Scientist: The target is the Helicase/UvrB N-terminal domain-containing protein from Leuconostoc, possibly just one domain of it: MNSLKEMLENDERFAKNKVSDEELQAWREKVEREDQERVRQALFNNRARIYKRDSVWGTSGEQTFTFQKWNPKVQPNQKLAHDIWKKSAEITKRMFDSNFNVLFYGEAGTGKTAMVLAIIDALKQHSNKLSMFVSVMDLRELIMYDFNDNEAAIKIKTLSDQCVKLMC

The starting design is a 67-residue minibinder: SEAAEPRIYRLNGSDGGYITFMLAVDPDMDEEDREVLELFLRRVLKMDDEEVEEIMDDVAEEIEESE

Predicted structure:
């Protein structure tokens, strides 16, 4: 029984051409979801870029650092470096489920900047949370040397108002 | 004085949505640095007066004590 009708029904080209209204609607919805996700990701990436640009960096300028790049074995005090790594990971885990701001108080060379940068990276990568780094000494220089009546206030207001909810 | 891990303060204030500020301050903070930190806590984080005073007192105490 090799009817022409049976042969055509077994041809995947013809099977692919029989798109039901339900399949067409599902395809449209898939494309729409994919487009919306692309837009959402682009907005998030742009906001992340702006937050990093508008962060108040120390004398080294904009920096990146990650938990993966942290190697206590190459530090002068390996135990301290490892303990700071562990403390940073603990803080990051608590911040996955809670939104709070953090003040890091400590001397230069104690790993403060490495802590902050690793935490910021991990929050961005694993929970879509954006953070700004603010060196208080460098913020003072910005305020002190930017004497236009409102430029420093505009920066502070922008920081306060940049809590844009990109998440849907 | 000792070489110590950074001290970490959780700052409670108005919910800023997805933004989290990571403030860094050194023990060499002078009076102008204190004023800037306090301004940030009040204006950017919108913390209430009691919380700001607690944080500022803790930071000032650490600076002035023999550590």
């Amino acid at each position: 029984m090799n009817s022409l009708k049976e042969m055509l029904e077994n041809d995947e080209r013809f099977a692919k051409n029989k798109v039901s209204d339900e399949e067409l609607q599902a395809w449209r919805e898939k494309v729409e979801r994919e487009d919306q996700e692309r837009v959402r990701q682009a907005l998030f990436n742009n906001r992340a870029r702006i937050y990093k640009r508008d962060s108040v960096w120390g004398t080294s300028g904009e920096q990146t650092f990650t938990f993966q790049k942290w190697n206590p074995k190459v530090q002068p005090n390996q135990k301290l470096a490892h303990d700071i790594w562990k403390k940073s990971a603990e803080i990051t885990k608590r911040m996955f489920d809670s939104n709070f701001n953090v003040l890091f108080y400590g001397e230069a060379g104690t790993g403060k900047t490495a802590m902050v940068l690793a935490i910021i990276d991990a929050l961005k990568q694993h929970s879509n949370k954006l953070s700004m780094f603010v060196s208080v000494m460098d913020l003072r220089e910005l305020i002190m040397y930017d004497f236009n009546d409102n430029e420093a206030a505009i920066k502070i207001k922008t920081l306060s108002d940049q809590c844009v909810k990109l998440m849907c | 004085s000792e070489a110590a891990e950074p001290r970490i303060y959780r700052l409670n204030g108005s919910d800023g949505g997805y933004i989290t500020f990571m403030l860094a301050v050194d023990p060499d903070m002078d009076e102008e640095d204190r004023e800037v930190l306090e301004l940030f806590l009040r204006r950017v984080l919108k913390m209430d007066d009691e919380e700001v005073e607690e944080i500022m007192d803790d930071v000032a105490e650490e600076i002035e004590e023999s550590e």

Where does it sit?

Colleague: Its first strand pairs with the target strand around L103 and Y105. Its second runs between two target strands, hydrogen-bonding to V102 and F104 on one side and M132 and V134 on the other. Its first helix lies over target V136, L139 and R140. Every structure and every effect on binding we discuss is computed, not measured.

Scientist: What does F21R do, in the binder's second strand?

Colleague: It underperforms the starting design in silico. F21 rests against target N101, M132 and L159, whereas the arginine variant cannot be placed with confidence. A charge is probably unwelcome beside that methionine and leucine.

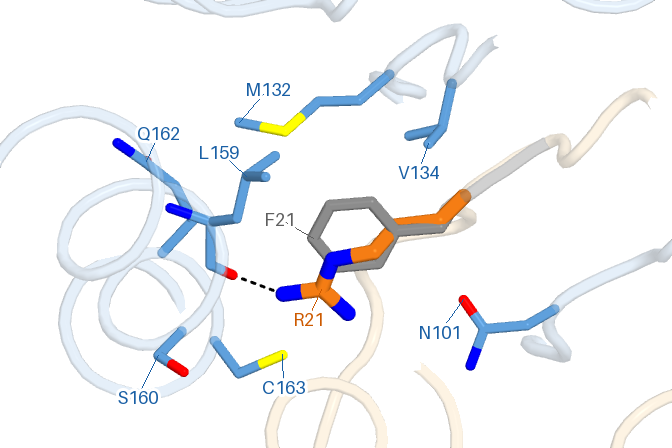
F21R near target N101, M132 and L159, with the old side chain gray, the new one orange and target residues blue. Here and below, any dashes link polar atoms that lie close in one sampled model; the discussion ignores those that don't recur across predictions.

Scientist: And D33E, in the first helix?

Colleague: That underperforms in silico. D33 touches target M137 and forms a salt bridge with R140. Glutamate keeps the charge, so its extra length may be the trouble, but the variant has no reliable pose to show it.

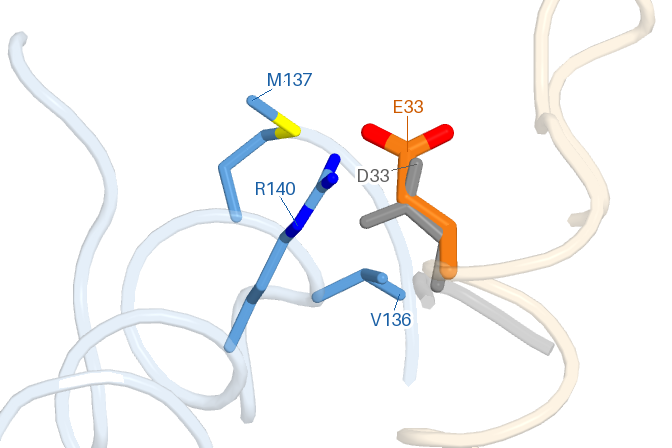
D33E with target V136, M137 and R140.

Scientist: What about I8R+E62D, in the first strand and second helix?

Colleague: The pair underperforms badly in silico. I8 nestles among target K87, I91, F104 and M115, while E62 leans on target Y105. The variant's placement is uncertain. Arginine seems ill suited to a mostly oily patch flanked by lysine, though E62D may share the blame.

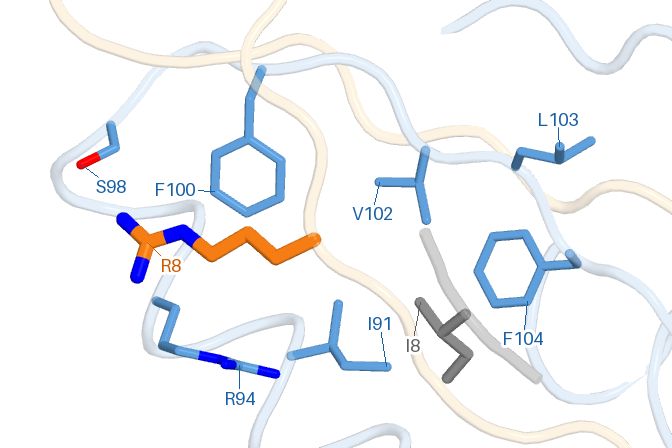
I8R, laid onto the earlier design's pose, near target I91, R94 and F104.

Scientist: How does M22Y fare, in the second strand?

Colleague: In silico it underperforms by a wide margin. M22 fills a hydrophobic pocket lined by target M95, V102, F104, V116 and I120. Tyrosine brings a rigid ring and a hydroxyl, and no trustworthy pose emerges. Burying that hydroxyl could be costly.

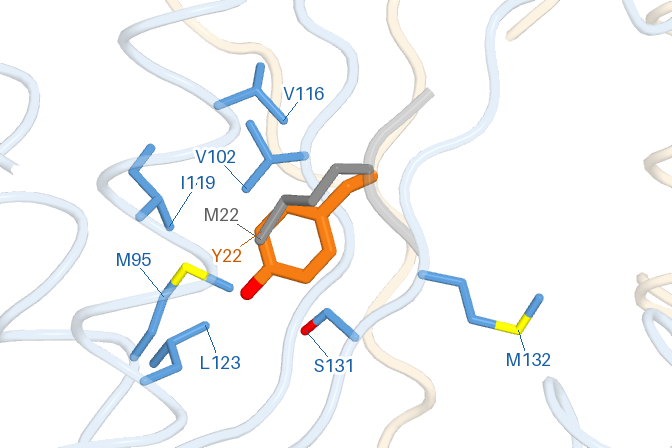
M22Y among target M95, V102, V116 and I119.

Scientist: What happens with Y9K+M22F, one in each strand?

Colleague: This outperforms the start in silico and becomes the working design. F22 keeps methionine's contacts and also reaches target I119, L123 and F133. K9 retains the backbone bond to target L103 but gives up tyrosine's packing against L103 and Y105. A better-filled pocket is a plausible explanation, although the mutations are not separated. The ring evidently fits, which points to the hydroxyl as the problem in M22Y.

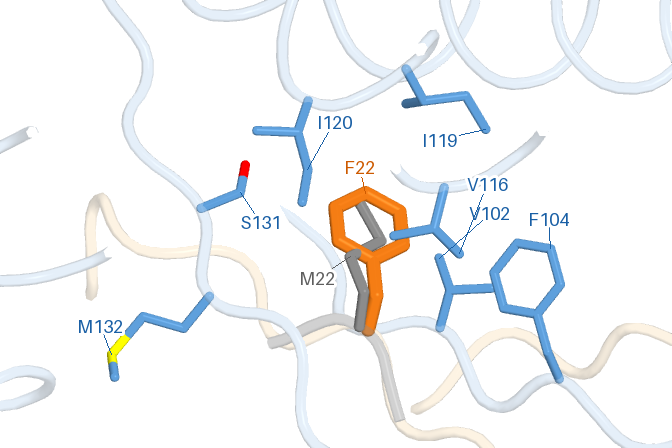
M22F among target V102, F104, V116, I119 and I120.

Scientist: And the second-strand neighbors, L23F+A24V?

Colleague: They heavily underperform the working design in silico. Both keep their backbone bonds. F23 adds target V136 to leucine's L103 and V134, and V24 adds target K112 and V116 to alanine's F133. Yet binder F22 loses target F133, and binder V25 loses its hydrogen bond to K112. The added bulk may crowd a strand hemmed in on both sides.

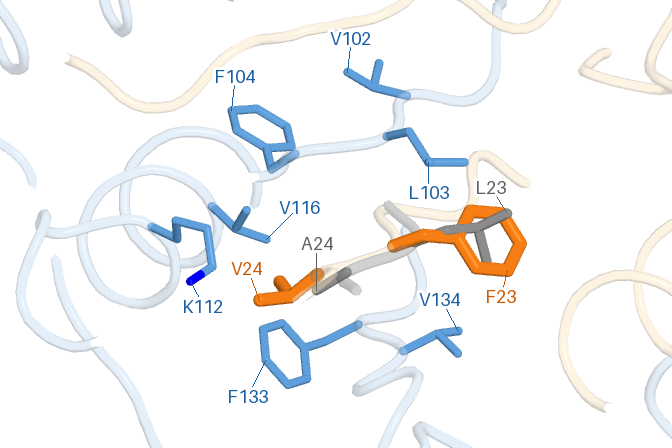
L23F+A24V with target L103, K112, V116, F133 and V134.

Scientist: What about P6M, in the loop before the first strand?

Colleague: It performs about level with the working design in silico and is not kept. Proline touches target I84 and K112, while methionine touches F104 instead. That looks like an even trade.

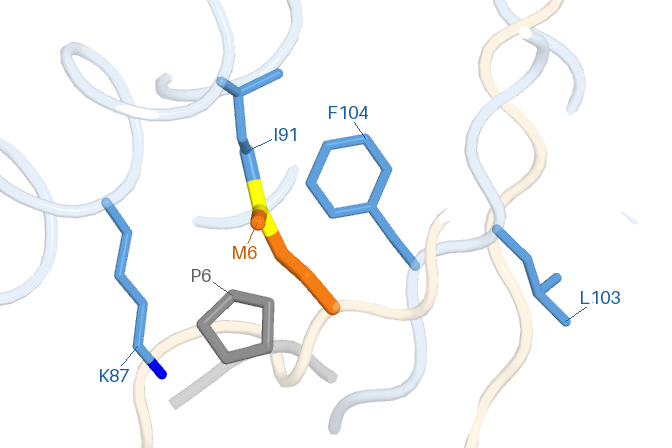
P6M near target K87, I91 and F104, with the old binder laid onto the new pose.

Scientist: And P6M+I19P, adding a change in the loop before the second strand?

Colleague: This pair outperforms the working design in silico and replaces it. M6 now reaches target F104 while keeping I84 and K112. P19 retains isoleucine's contacts with target Y51 and M132, exchanging Q162 for S131, and binder G16 gains a backbone bond to target N99. Since P6M alone changes little, I19P probably matters, by itself or with M6. Proline may stiffen the loop in a useful shape.

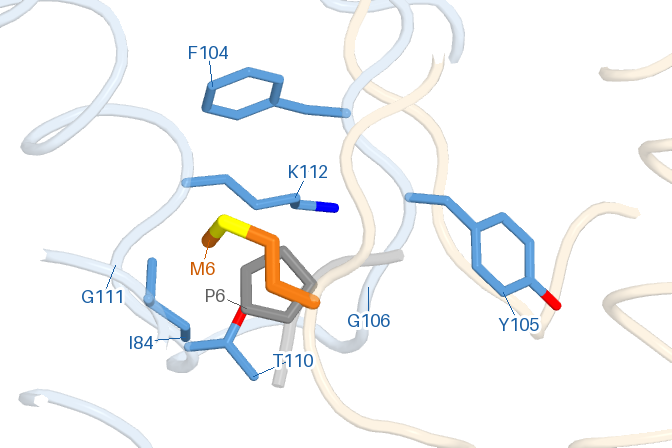
P6M with target I84, F104, T110 and K112.

Scientist: What do the loop mutations D15N+D26E do?

Colleague: They make little difference in silico, so neither stays. Position 15 only grazes the target, at N99 and F100 before and N101 after. E26 preserves aspartate's salt bridge to target K112 and its contact with M137, adding A108. Binder E32, meanwhile, loses its salt bridge to target R140.

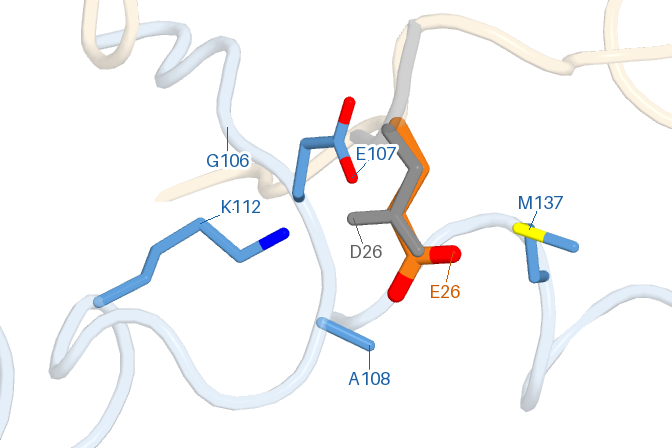
D26E with target A108, K112 and M137.

Scientist: How about P27G+V36E, in a loop and the first helix?

Colleague: That design underperforms in silico. P27 lies along target Y105, G106 and E107, whereas glycine offers only a backbone bond to G106. V36 covers target V136, L139, R140 and I143, but glutamate touches only R140. Both sacrifice nonpolar contact, so either could be responsible.

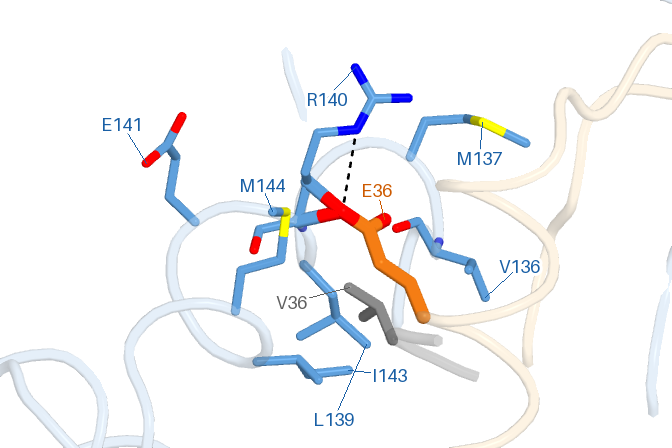
V36E with target V136, L139, R140 and I143.

Scientist: What does F21R do in the current working design?

Colleague: Here it underperforms severely in silico. R21 hydrogen-bonds to target N101 and keeps the backbone bond to V102, but phenylalanine's packing against N101, M132 and C163 disappears. Both backgrounds suggest that this position needs nonpolar bulk.

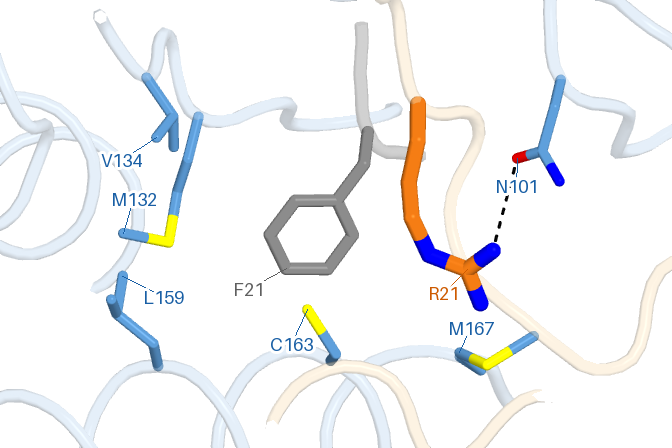
F21R with target N101, M132, V134 and C163.

Scientist: And R10W+L23K, one in each strand?

Colleague: They underperform drastically in silico. R10 rests on target F100, close to the like charge of R94, and L23 sits against target L103 and V134. The variant cannot be positioned reliably. Tryptophan would remove a repulsion, but lysine would put a charge between hydrophobic residues. I suspect L23K, though it is not isolated.

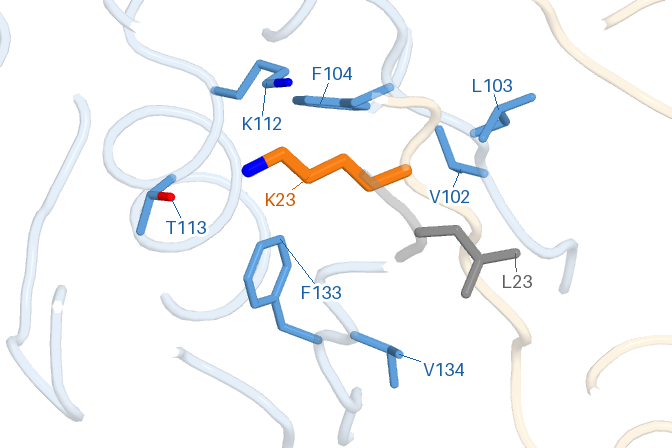
L23K, laid onto the earlier design's pose, near target L103, F104 and V134.

Scientist: What about Y18A+L23F?

Colleague: This combination underperforms strongly in silico. Y18, in the loop before the second strand, touches target L166 and makes a backbone bond to V164. Alanine loses both and just brushes target C163 and M167. F23 has the same partners as leucine, so its contacts explain nothing. Every replacement of L23 so far comes in a much poorer design, but always alongside another mutation.

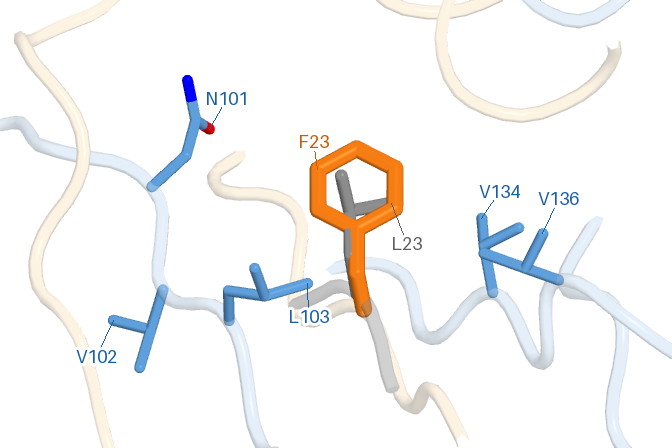
L23F with target V102, L103, V134 and V136.

Scientist: And F40L+K46F, in the first helix and the following loop?

Colleague: In silico they underperform by a long way. F40 contacts target V134, whereas leucine only skims V136 and L139. K46 hydrogen-bonds to the backbone of target S160 and C163, which a phenylalanine side chain cannot do. The binder also shifts, and its P27 and I63 lose their links to target Y105. Either mutation could be loosening an anchor.

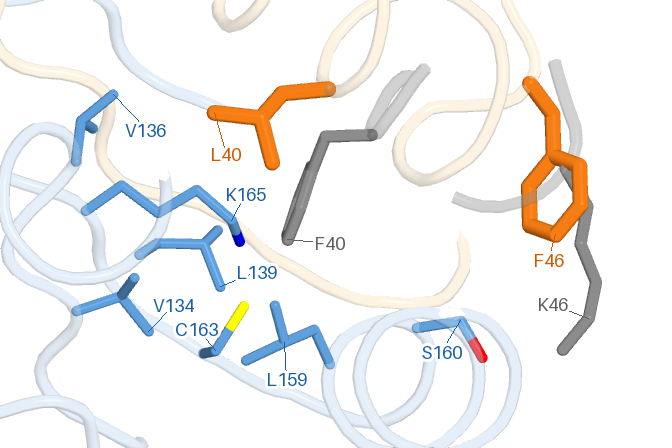
F40L+K46F with target V134, L139, S160 and C163.

Scientist: What comes of S14N+T20N, both between the strands?

Colleague: The design roughly ties with the working design in silico and is set aside. N14 trades serine's hydrogen bond to target N101 for a backbone bond to N99. N20 keeps threonine's links to target M95 and M132, loses the backbone bond to L130, and gains contact with N99 and a hydrogen bond to F100's backbone. These exchanges seem to cancel.

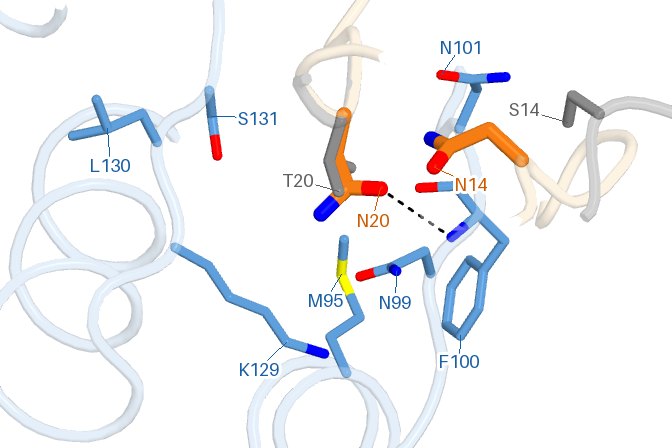
S14N+T20N with target M95, N99, F100, N101 and L130.

Scientist: What about K46L by itself?

Colleague: It underperforms in silico. Leucine loses lysine's hydrogen bonds to the backbone of target S160 and C163 and finds no lasting contact instead. Those carbonyls, near a helix end, should suit a positive hydrogen-bond donor. The same loss may explain part of the F40L+K46F result.

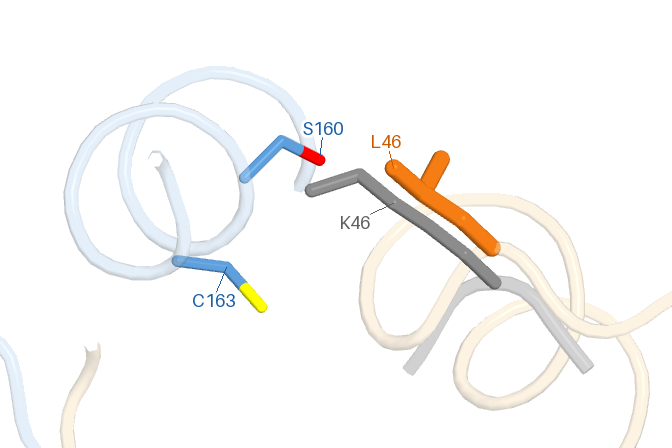
K46L with target S160 and C163.

Scientist: And T20P, just before the second strand?

Colleague: It outperforms the working design in silico and takes its place. P20 keeps the contact with target M95 and the backbone bond to M132, and now also lies against S131. The backbone bond to target L130 goes, but binder F21 gains contact with V134. Consecutive prolines may preorganize the entry to the strand, something neither threonine nor asparagine would do as well.

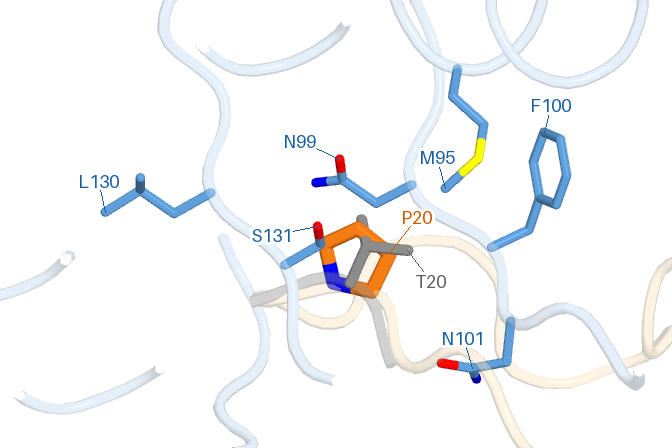
T20P with target M95, L130 and S131.

Scientist: How does R7K do, in the first strand?

Colleague: It underperforms in silico. Both residues make the same backbone bond to target Y105, so the local contacts don't explain the drop. Farther away, binder Y18 loses its packing and hydrogen bond with target L130, with no obvious connection.

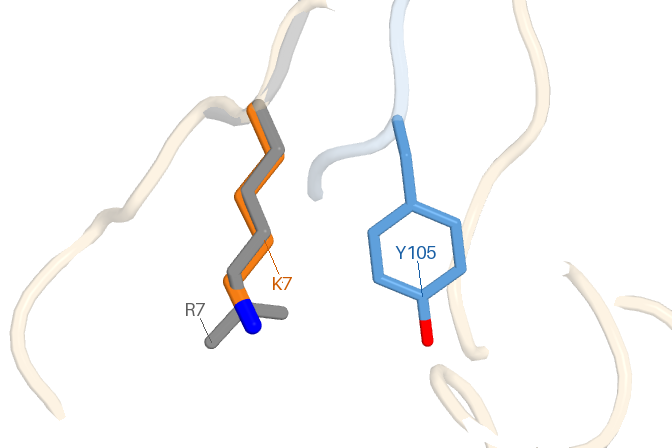
R7K beside target Y105.

Scientist: Which design comes out best overall?

Colleague: The one carrying P6M+Y9K+I19P+T20P+M22F. It far outperforms the start in silico, and its interface is predicted with confidence. Its sequence is: SEAAEMRIKRLNGSDGGYPPFFLAVDPDMDEEDREVLELFLRRVLKMDDEEVEEIMDDVAEEIEESE

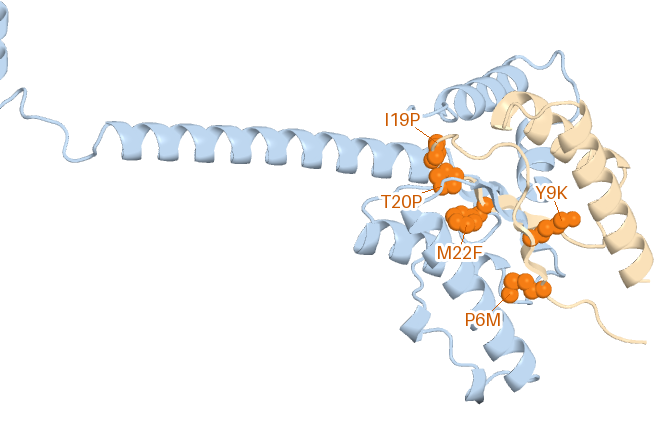
The final complex, with the target pale blue, the binder pale orange and side chains that differ from the start as orange spheres.

Scientist: So what does this target want from a binder?

Colleague: The predictions favor a strand at binder positions 21 to 25 that pairs with the target on both edges and carries hydrophobic side chains. They favor phenylalanine at 22, in the pocket by target V116, I119 and I120, and at 21, against target M132. L23 and A24 seem best left at their size. Proline is favored at 20 and probably at 19.

Around that core, the modelled interface favors D33 beside target R140 and K46 donating hydrogen bonds to the backbone of target S160 and C163, and R7 fares better than lysine. Nonpolar I8, P27, V36 and F40, along with Y18, look worth keeping, though that evidence comes from paired mutations.

The predictions argue against arginine at 21, tyrosine at 22 and a hydrophobic replacement at 46, and more tentatively against charges at 8, 23 and 36 or extra bulk at 23 and 24. Even keeping the charge is no guarantee, as D33E and R7K show.